The starting design is a 121-residue nanobody that sits against the β-sheet of its target, an HPr domain-containing protein from Paenibacillaceae.

Target sequence: MRVHEFVIAADFTREDLARLSSESARFRSDIKLEFAHGDGINIVDVKSLLGMLLLPIRSGTRVMLRVKGKDEEEAFLHMLELLEKE

Starting nanobody: EVQLVESGGGLVQPGGSLTLSCAASGFTSDNYEDAWYRQAPGKKRELVAGIDIDDDTYYMDSVKGRFTISRDNAKNSVYLQMNSLRAEDTAVYYCARQVFIDSGTYSLTHWGQGTLVTVSS

Co-folded model of the target and the binder:
Amino acid sequence: MRVHEFVIAADFTREDLARLSSESARFRSDIKLEFAHGDGINIVDVKSLLGMLLLPIRSGTRVMLRVKGKDEEEAFLHMLELLEKE
Amino acid sequence: EVQLVESGGGLVQPGGSLTLSCAASGFTSDNYEDAWYRQAPGKKRELVAGIDIDDDTYYMDSVKGRFTISRDNAKNSVYLQMNSLRAEDTAVYYCARQVFIDSGTYSLTHWGQGTLVTVSS
């Protein structure tokens, strides 16, 4: 399992979320984001566009990327690059 | 009624050890993950360690090698073994269960009431 905590640099557009979902679906690994919202901790499946659209991940949100699976190293590096892009 | 009950907190000297326990009851879902979080005075609640449904574990860097999360499914209990404790580990420790819903799309958080760990000389 690969785990990395970082801060979201810019708000995601609907197109950005659609790309994250489709690119993550190409990997066998489970790909999740964990972040605080209100009094709770939300964990969302990045492969689910619906889940990504429902949760308020804004610029400045501290998130943890979690990747687990057979191809986790490749998936982690690819998704981190997409999540941290300008 | 779902319930998480923490125990095992207390006062300990630096370098000491404690084992925290979390007893879960009333949960009907088998799609969940468990974790320990902590909150020091004046600070945000932060993740300490987590364990997923397959018993795979992950840790904050500051506790890696010192803390161990484990689960006993027969007792429906989650544990945090804390070794080599430091003053900065002083916090209220919370057990959390994240129950995944909507085919695993997102989670809902259940919290225990917390147990205080004080590390001081």

Residues are numbered sequentially along each chain, not by an antibody scheme. The binder's acidic side chains meet a basic patch: E33 in CDR1 pairs with target R66, while D52, D54 and D56 in CDR2 gather around target K68. Nearby, binder Y58 lies across target M1, V3, M64 and R66. CDR3 hydrogen-bonds to the target backbone at I41, I43 and D45. From the nanobody framework, Y37 and W111 rest against target I41, and L47 against target M64.

All structures and binding effects described here are computed and would need experimental confirmation. Each trial mutates the best design so far, called the parent.

## Trial 1: T109I

For the T109I variant, predicted affinity declines sharply. In the parent, T109 of CDR3 hydrogen-bonds to the backbone of target I41. Isoleucine keeps the branched shape but lacks the hydroxyl, which may be what this exposed backbone requires. The variant cannot be placed reliably on the target, so that explanation rests on the parent's contacts.

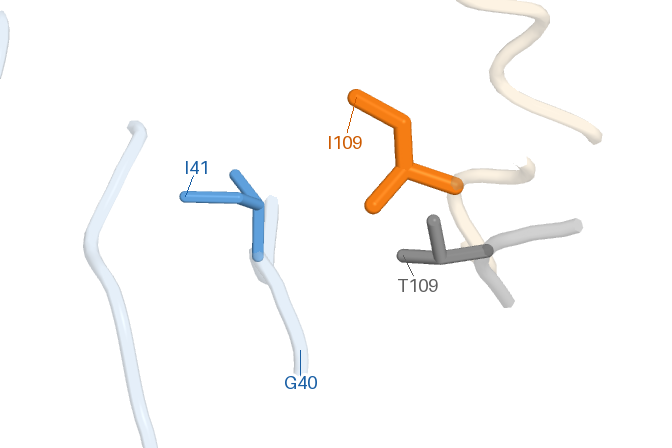
T109I beside target G40 and I41, with the old side chain in gray, the new one in orange and target residues in blue. In every panel, a dashed line is a polar contact in that particular model; the description keeps to bonds found in a majority of the models.

## Trial 2: D54S

The D54S variant is predicted to bind the target far worse. Binder D54 forms a salt bridge with target K68, and the shorter, neutral serine cannot replace that charge pairing. No dependable binding mode emerges, suggesting that the neighboring aspartates do not make up for the loss.

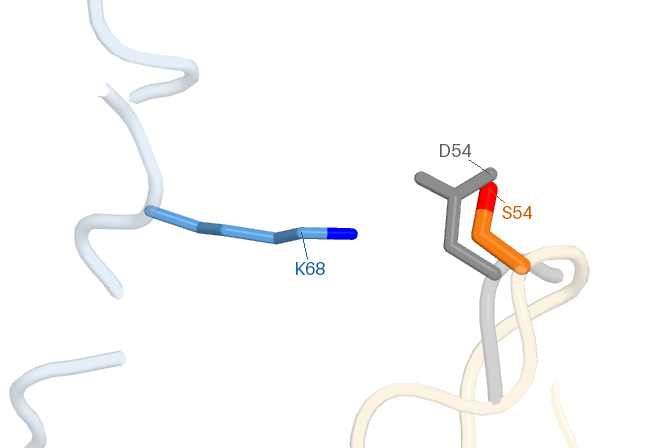
D54S shown with target K68.

## Trial 3: D56Y+Y58H+Q98D+G104P

Versus the parent, D56Y+Y58H+Q98D+G104P is expected to bind much more weakly. The mutations remove the charge that D56 offers target K68, shrink the Y58 ring, and put an acid where Q98 meets target I41 and I43. Proline also restricts the backbone at G104, which only grazes target D45. The modelled complex is uncertain, and no single mutation can be blamed.

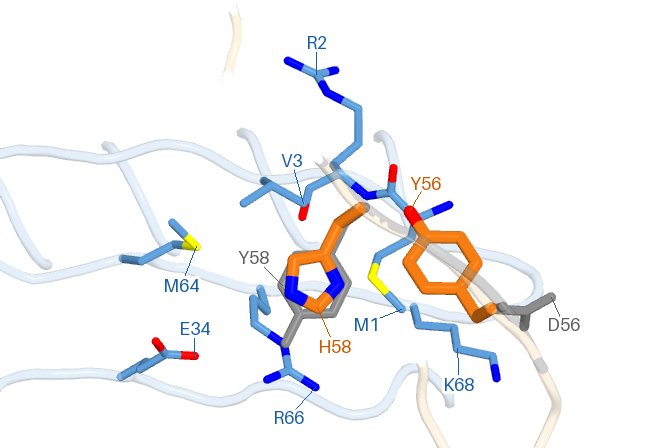
Y58H and D56Y overlaid on the parent's pose, near target M1, V3, M64, R66 and K68.

## Trial 4: E33T+D54K+D56L+Q98Y

If E33T+D54K+D56L+Q98Y were made, binding would be expected to suffer severely. The parent's E33, D54 and D56 form salt bridges with target R66 or K68. Removing these acids and placing a lysine near K68 plausibly turns attraction into repulsion. With no trustworthy structure for the complex, the effect of tyrosine at binder position 98 remains unknown.

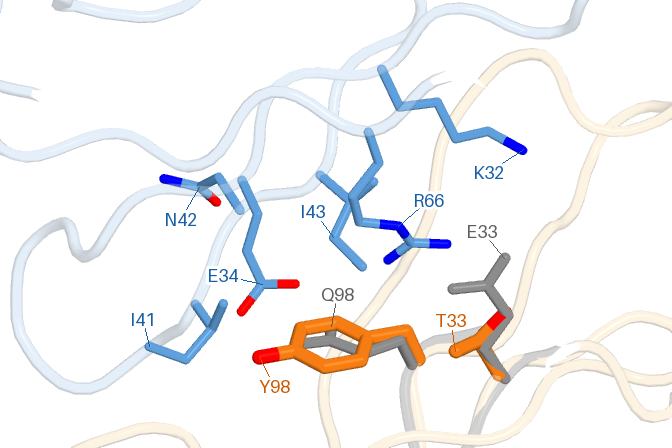
Q98Y and E33T superimposed on the parent's pose, with target K32, E34, I41, I43 and R66.

## Trial 5: Y58P

For the Y58P variant, the computed interface is far weaker. Binder Y58 spreads over target M1, V3, M64 and R66 and hydrogen-bonds to that arginine. Proline has neither the reach nor the hydroxyl, and may distort the local backbone. The variant finds no convincing position on the target.

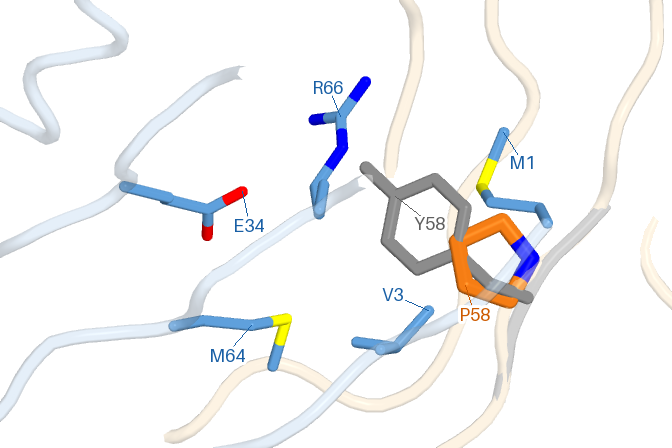
Y58P laid onto the parent's pose, facing target M1, V3, M64 and R66.

## Trial 6: D56I+Y58M

As a variant of the parent, D56I+Y58M is predicted to be a much weaker binder. Isoleucine cannot keep the salt bridge from D56 to target K68, and methionine lacks the ring and hydroxyl that Y58 presents to target R66. Hydrophobicity alone appears insufficient here, although the binding geometry is unresolved and the two effects cannot be separated.

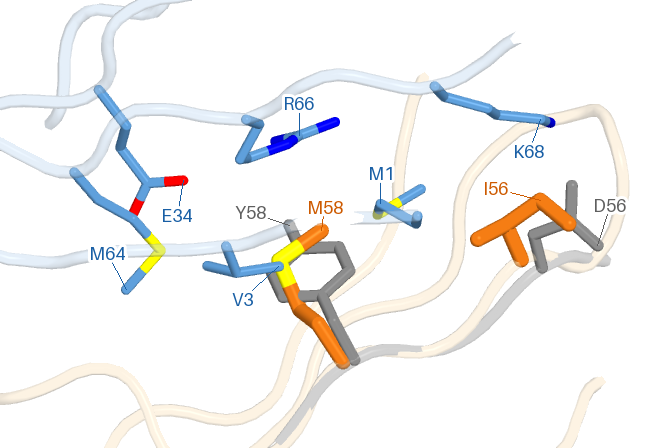
Y58M and D56I overlaid on the parent's pose, beside target V3, M64, R66 and K68.

## Trial 7: S107L

For the S107L variant, modelled affinity declines. Binder S107 hydrogen-bonds to the backbone of target I43 through both its main chain and its side chain. Leucine removes the hydroxyl and adds bulk where the chains run close together, either of which could explain why the variant has no well-defined placement. The starting design remains the parent.

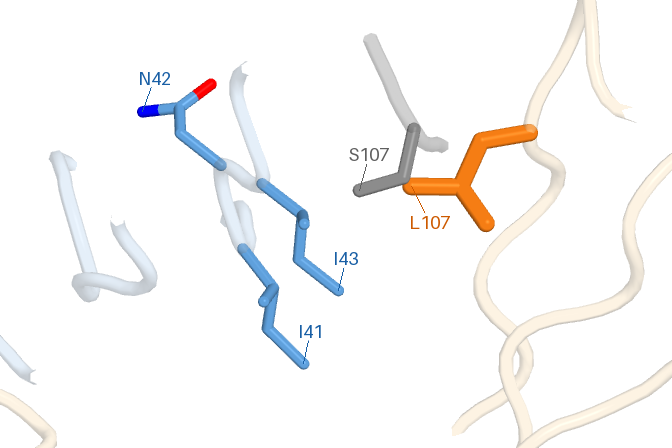
S107L alongside target I41, N42 and I43.

## Trial 8: D52E+S107T

The D52E+S107T variant is predicted to bind the target better, and it becomes the parent. Where D52 paired only with target K68, the longer E52 also reaches target K32 and R66 and touches M1. T107 keeps a hydroxyl, bonding to the backbone of target I41 and I43, and adds packing against I43. Binder F100 loses contact with target K32. Both mutations look chemically useful, but this trial does not divide the credit.

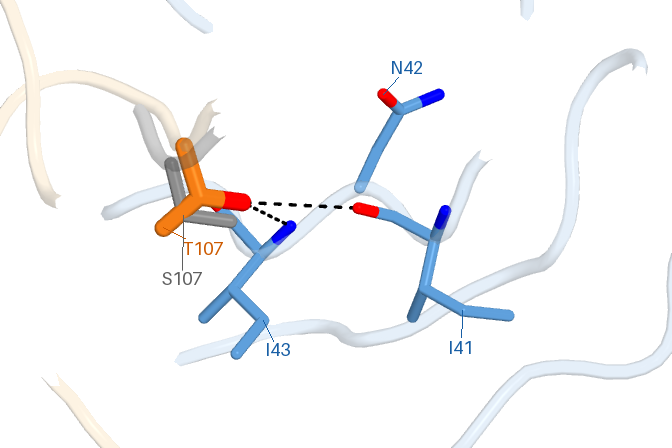
S107T alongside target I41, N42 and I43.

## Trial 9: E33Q

Versus the new parent, E33Q is computed to bind worse. In this parent, E33 forms salt bridges with target K32 and R66. Glutamine, similar in size but neutral, instead hydrogen-bonds to target E34 and R66 and touches I43. Binder Y58 gains a bond to target E34, but E52 loses its pairing with target K32, and T107 its bond to target I43. The new hydrogen bonds apparently do not repay the lost charge.

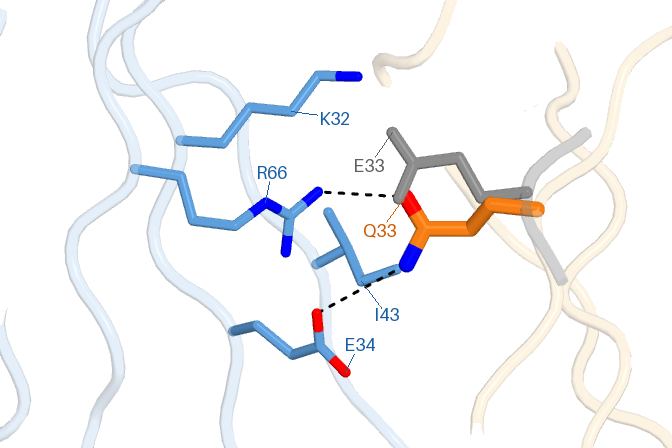
E33Q among target K32, E34, I43 and R66.

## Trial 10: Y58Q+Q98V

If Y58Q+Q98V were made, predicted binding would be badly compromised. Glutamine can hydrogen-bond but lacks the broad face that Y58 lays over target V3 and M64. Valine has less reach than Q98, which in this parent rests on target I41 and I43. Lost packing is a reasonable inference, though the variant's arrangement is too uncertain to confirm it.

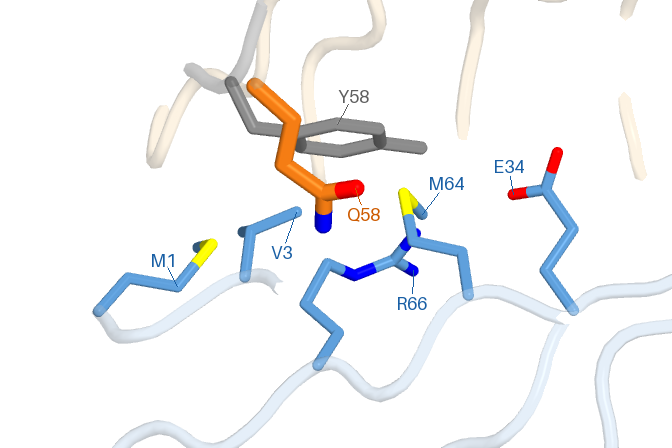
Y58Q superimposed on the parent's pose, near target M1, V3, M64 and R66.

## Trial 11: Q98L+T107S

For the Q98L+T107S variant, the interface is predicted to be much weaker. L98 retains glutamine's packing against target I41 and I43, whereas the restored S107 only brushes the residues to which threonine was hydrogen-bonded. Binder E52 also loses its salt bridge with target K32. The contacts suggest a looser hold on the target strand, but leucine may share responsibility.

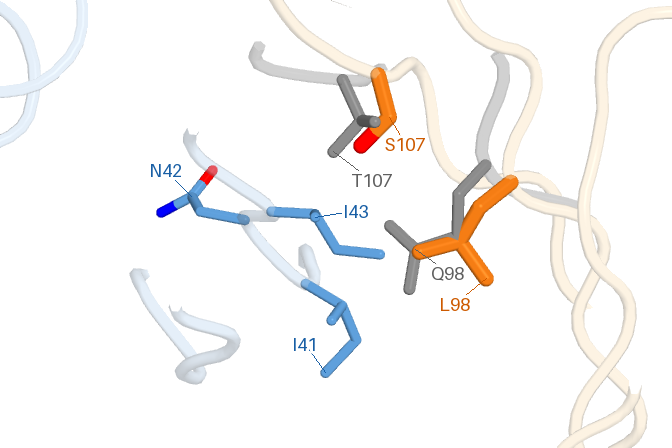
T107S and Q98L next to target I41, N42 and I43.

## Trial 12: Q98F

As a variant of the parent, Q98F is a stronger predicted binder, and it is carried forward. Phenylalanine meets the same target residues, I41 and I43, and its large side chain probably covers them more fully. CDR3 contacts also shift: Y106 now rests against target L54, while T107 gives up its bond to target I41 and its packing on I43.

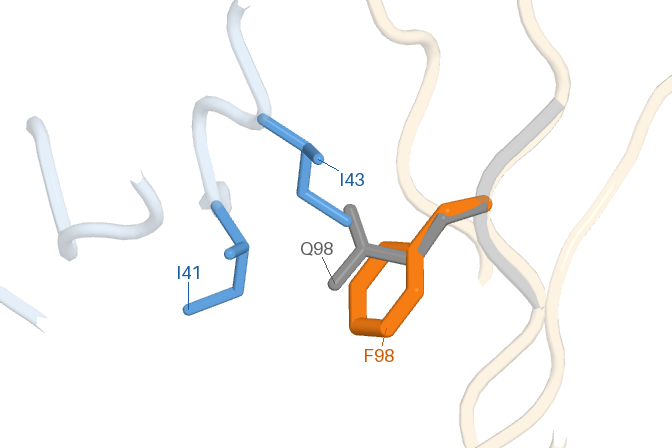
Q98F against target I41 and I43.

## Trial 13: S103G

For the S103G variant, computed affinity holds about steady. Neither serine nor glycine at this CDR3 position makes lasting contact with the target, consistent with a side chain that contributes little. The parent is retained.

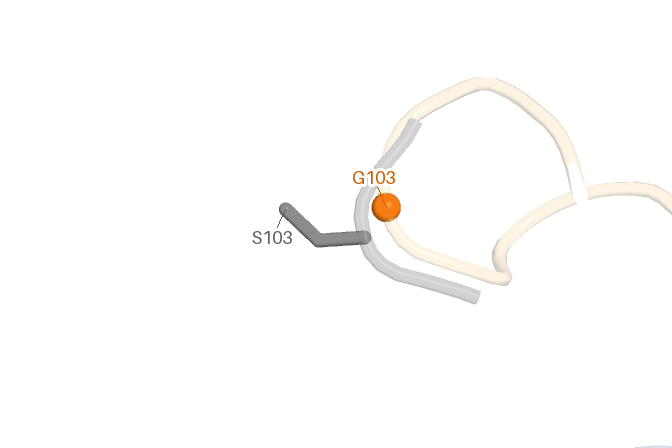
S103G, with no target residue near enough to be drawn.

## Trial 14: Y58R

The Y58R variant is expected to bind the target far worse. Arginine gains a salt bridge with target E34 and still lies against M64 and R66. However, it loses tyrosine's contacts with target M1 and V3, and replaces the hydrogen bond to R66 with a close approach of positive charges. Binder E52 also parts from target K32. These costs seem to outweigh the new salt bridge.

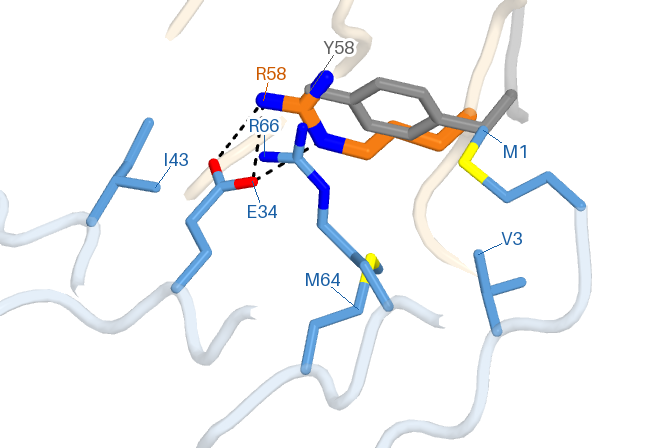
Y58R among target M1, V3, E34, M64 and R66.

## Trial 15: E33Q

Versus the parent that now carries F98, E33Q is modelled to bind far worse. Q33 hydrogen-bonds to target R66 and touches I43, but the glutamate's salt bridges with K32 and R66 disappear. Elsewhere, binder E52, Y58 and T109 lose interactions with target K32, V3 and G40, respectively, while binder L47 and Y58 gain contacts with target E34. A penalty in two backgrounds strengthens the case for a negative charge at position 33.

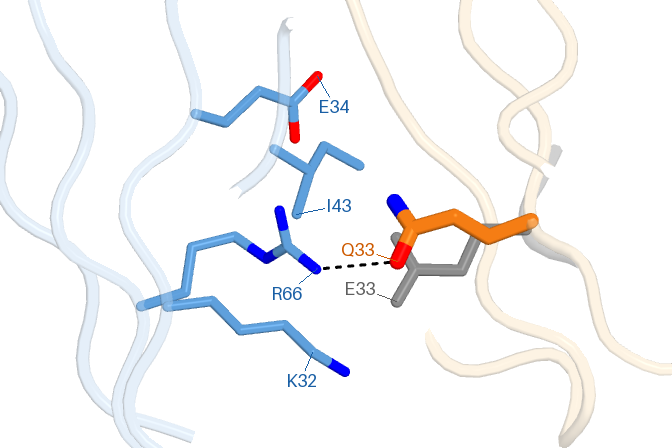
E33Q shown with target K32, E34, I43 and R66.

## Trial 16: E52D+T57P+F98R+S103G

If E52D+T57P+F98R+S103G were made, binding would be expected to improve, and all four mutations are kept. R98 preserves packing against target I41 and I43 and adds a salt bridge with target E34, despite lying near the positive R66. Binder Y58 gains a hydrogen bond to target E34, although binder E33 now sits close to that like charge.

The restored D52 pairs only with target K68. P57 loses threonine's faint contact with target M1, and G103, about neutral when tested alone, still has no stable partner. R98 offers the most visible explanation for the gain, but no variant isolates it.

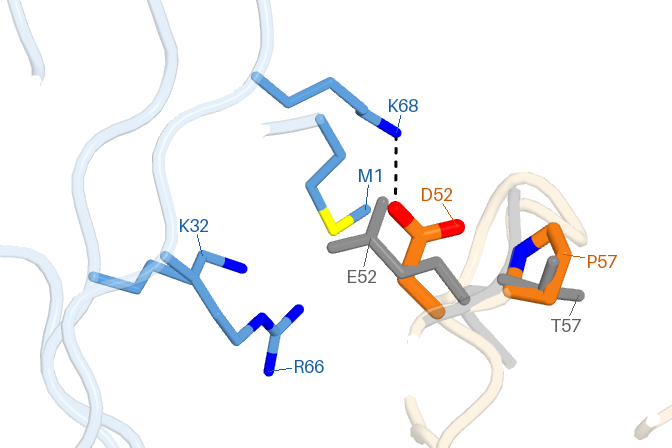
E52D and T57P with target M1, K32, R66 and K68.

## What the target wants from a binder

The best design in the series is that of trial 16, which differs from the start by T57P+Q98R+S103G+S107T. It is predicted to bind far better than the starting design, with a confidently modelled interface.

Final nanobody: EVQLVESGGGLVQPGGSLTLSCAASGFTSDNYEDAWYRQAPGKKRELVAGIDIDDDPYYMDSVKGRFTISRDNAKNSVYLQMNSLRAEDTAVYYCARRVFIDGGTYTLTHWGQGTLVTVSS

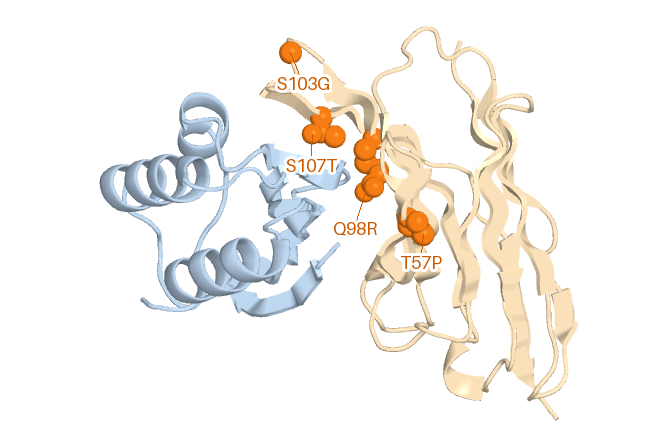
The whole final complex, with the target in pale blue, the binder in pale orange and side chains that differ from the start as orange spheres.

The predictions favor an acidic binder surface facing target K32, R66 and K68: glutamate at position 33 and aspartates at 54 and 56, with either acid workable at 52. The evidence is most direct for E33 and D54, which were mutated alone. Position 58 favors tyrosine, which combines broad packing over target M1, V3 and M64 with hydrogen bonds to E34 and R66.

Along the target strand bearing I41 and I43, the models favor small hydroxyl-bearing side chains at binder positions 107 and 109, both threonine in the best design. Position 98 suits a large side chain that covers those isoleucines, either phenylalanine or, in the combination tested, an arginine that also reaches target E34. Binder Y37, L47, M60, F100, Y106 and W111 supply surrounding packing, though no trial tests them.

The predictions argue against neutralizing or reversing the acidic patch, replacing Y58, or putting purely hydrophobic side chains at 107 and 109, where the binder meets the target's polar backbone.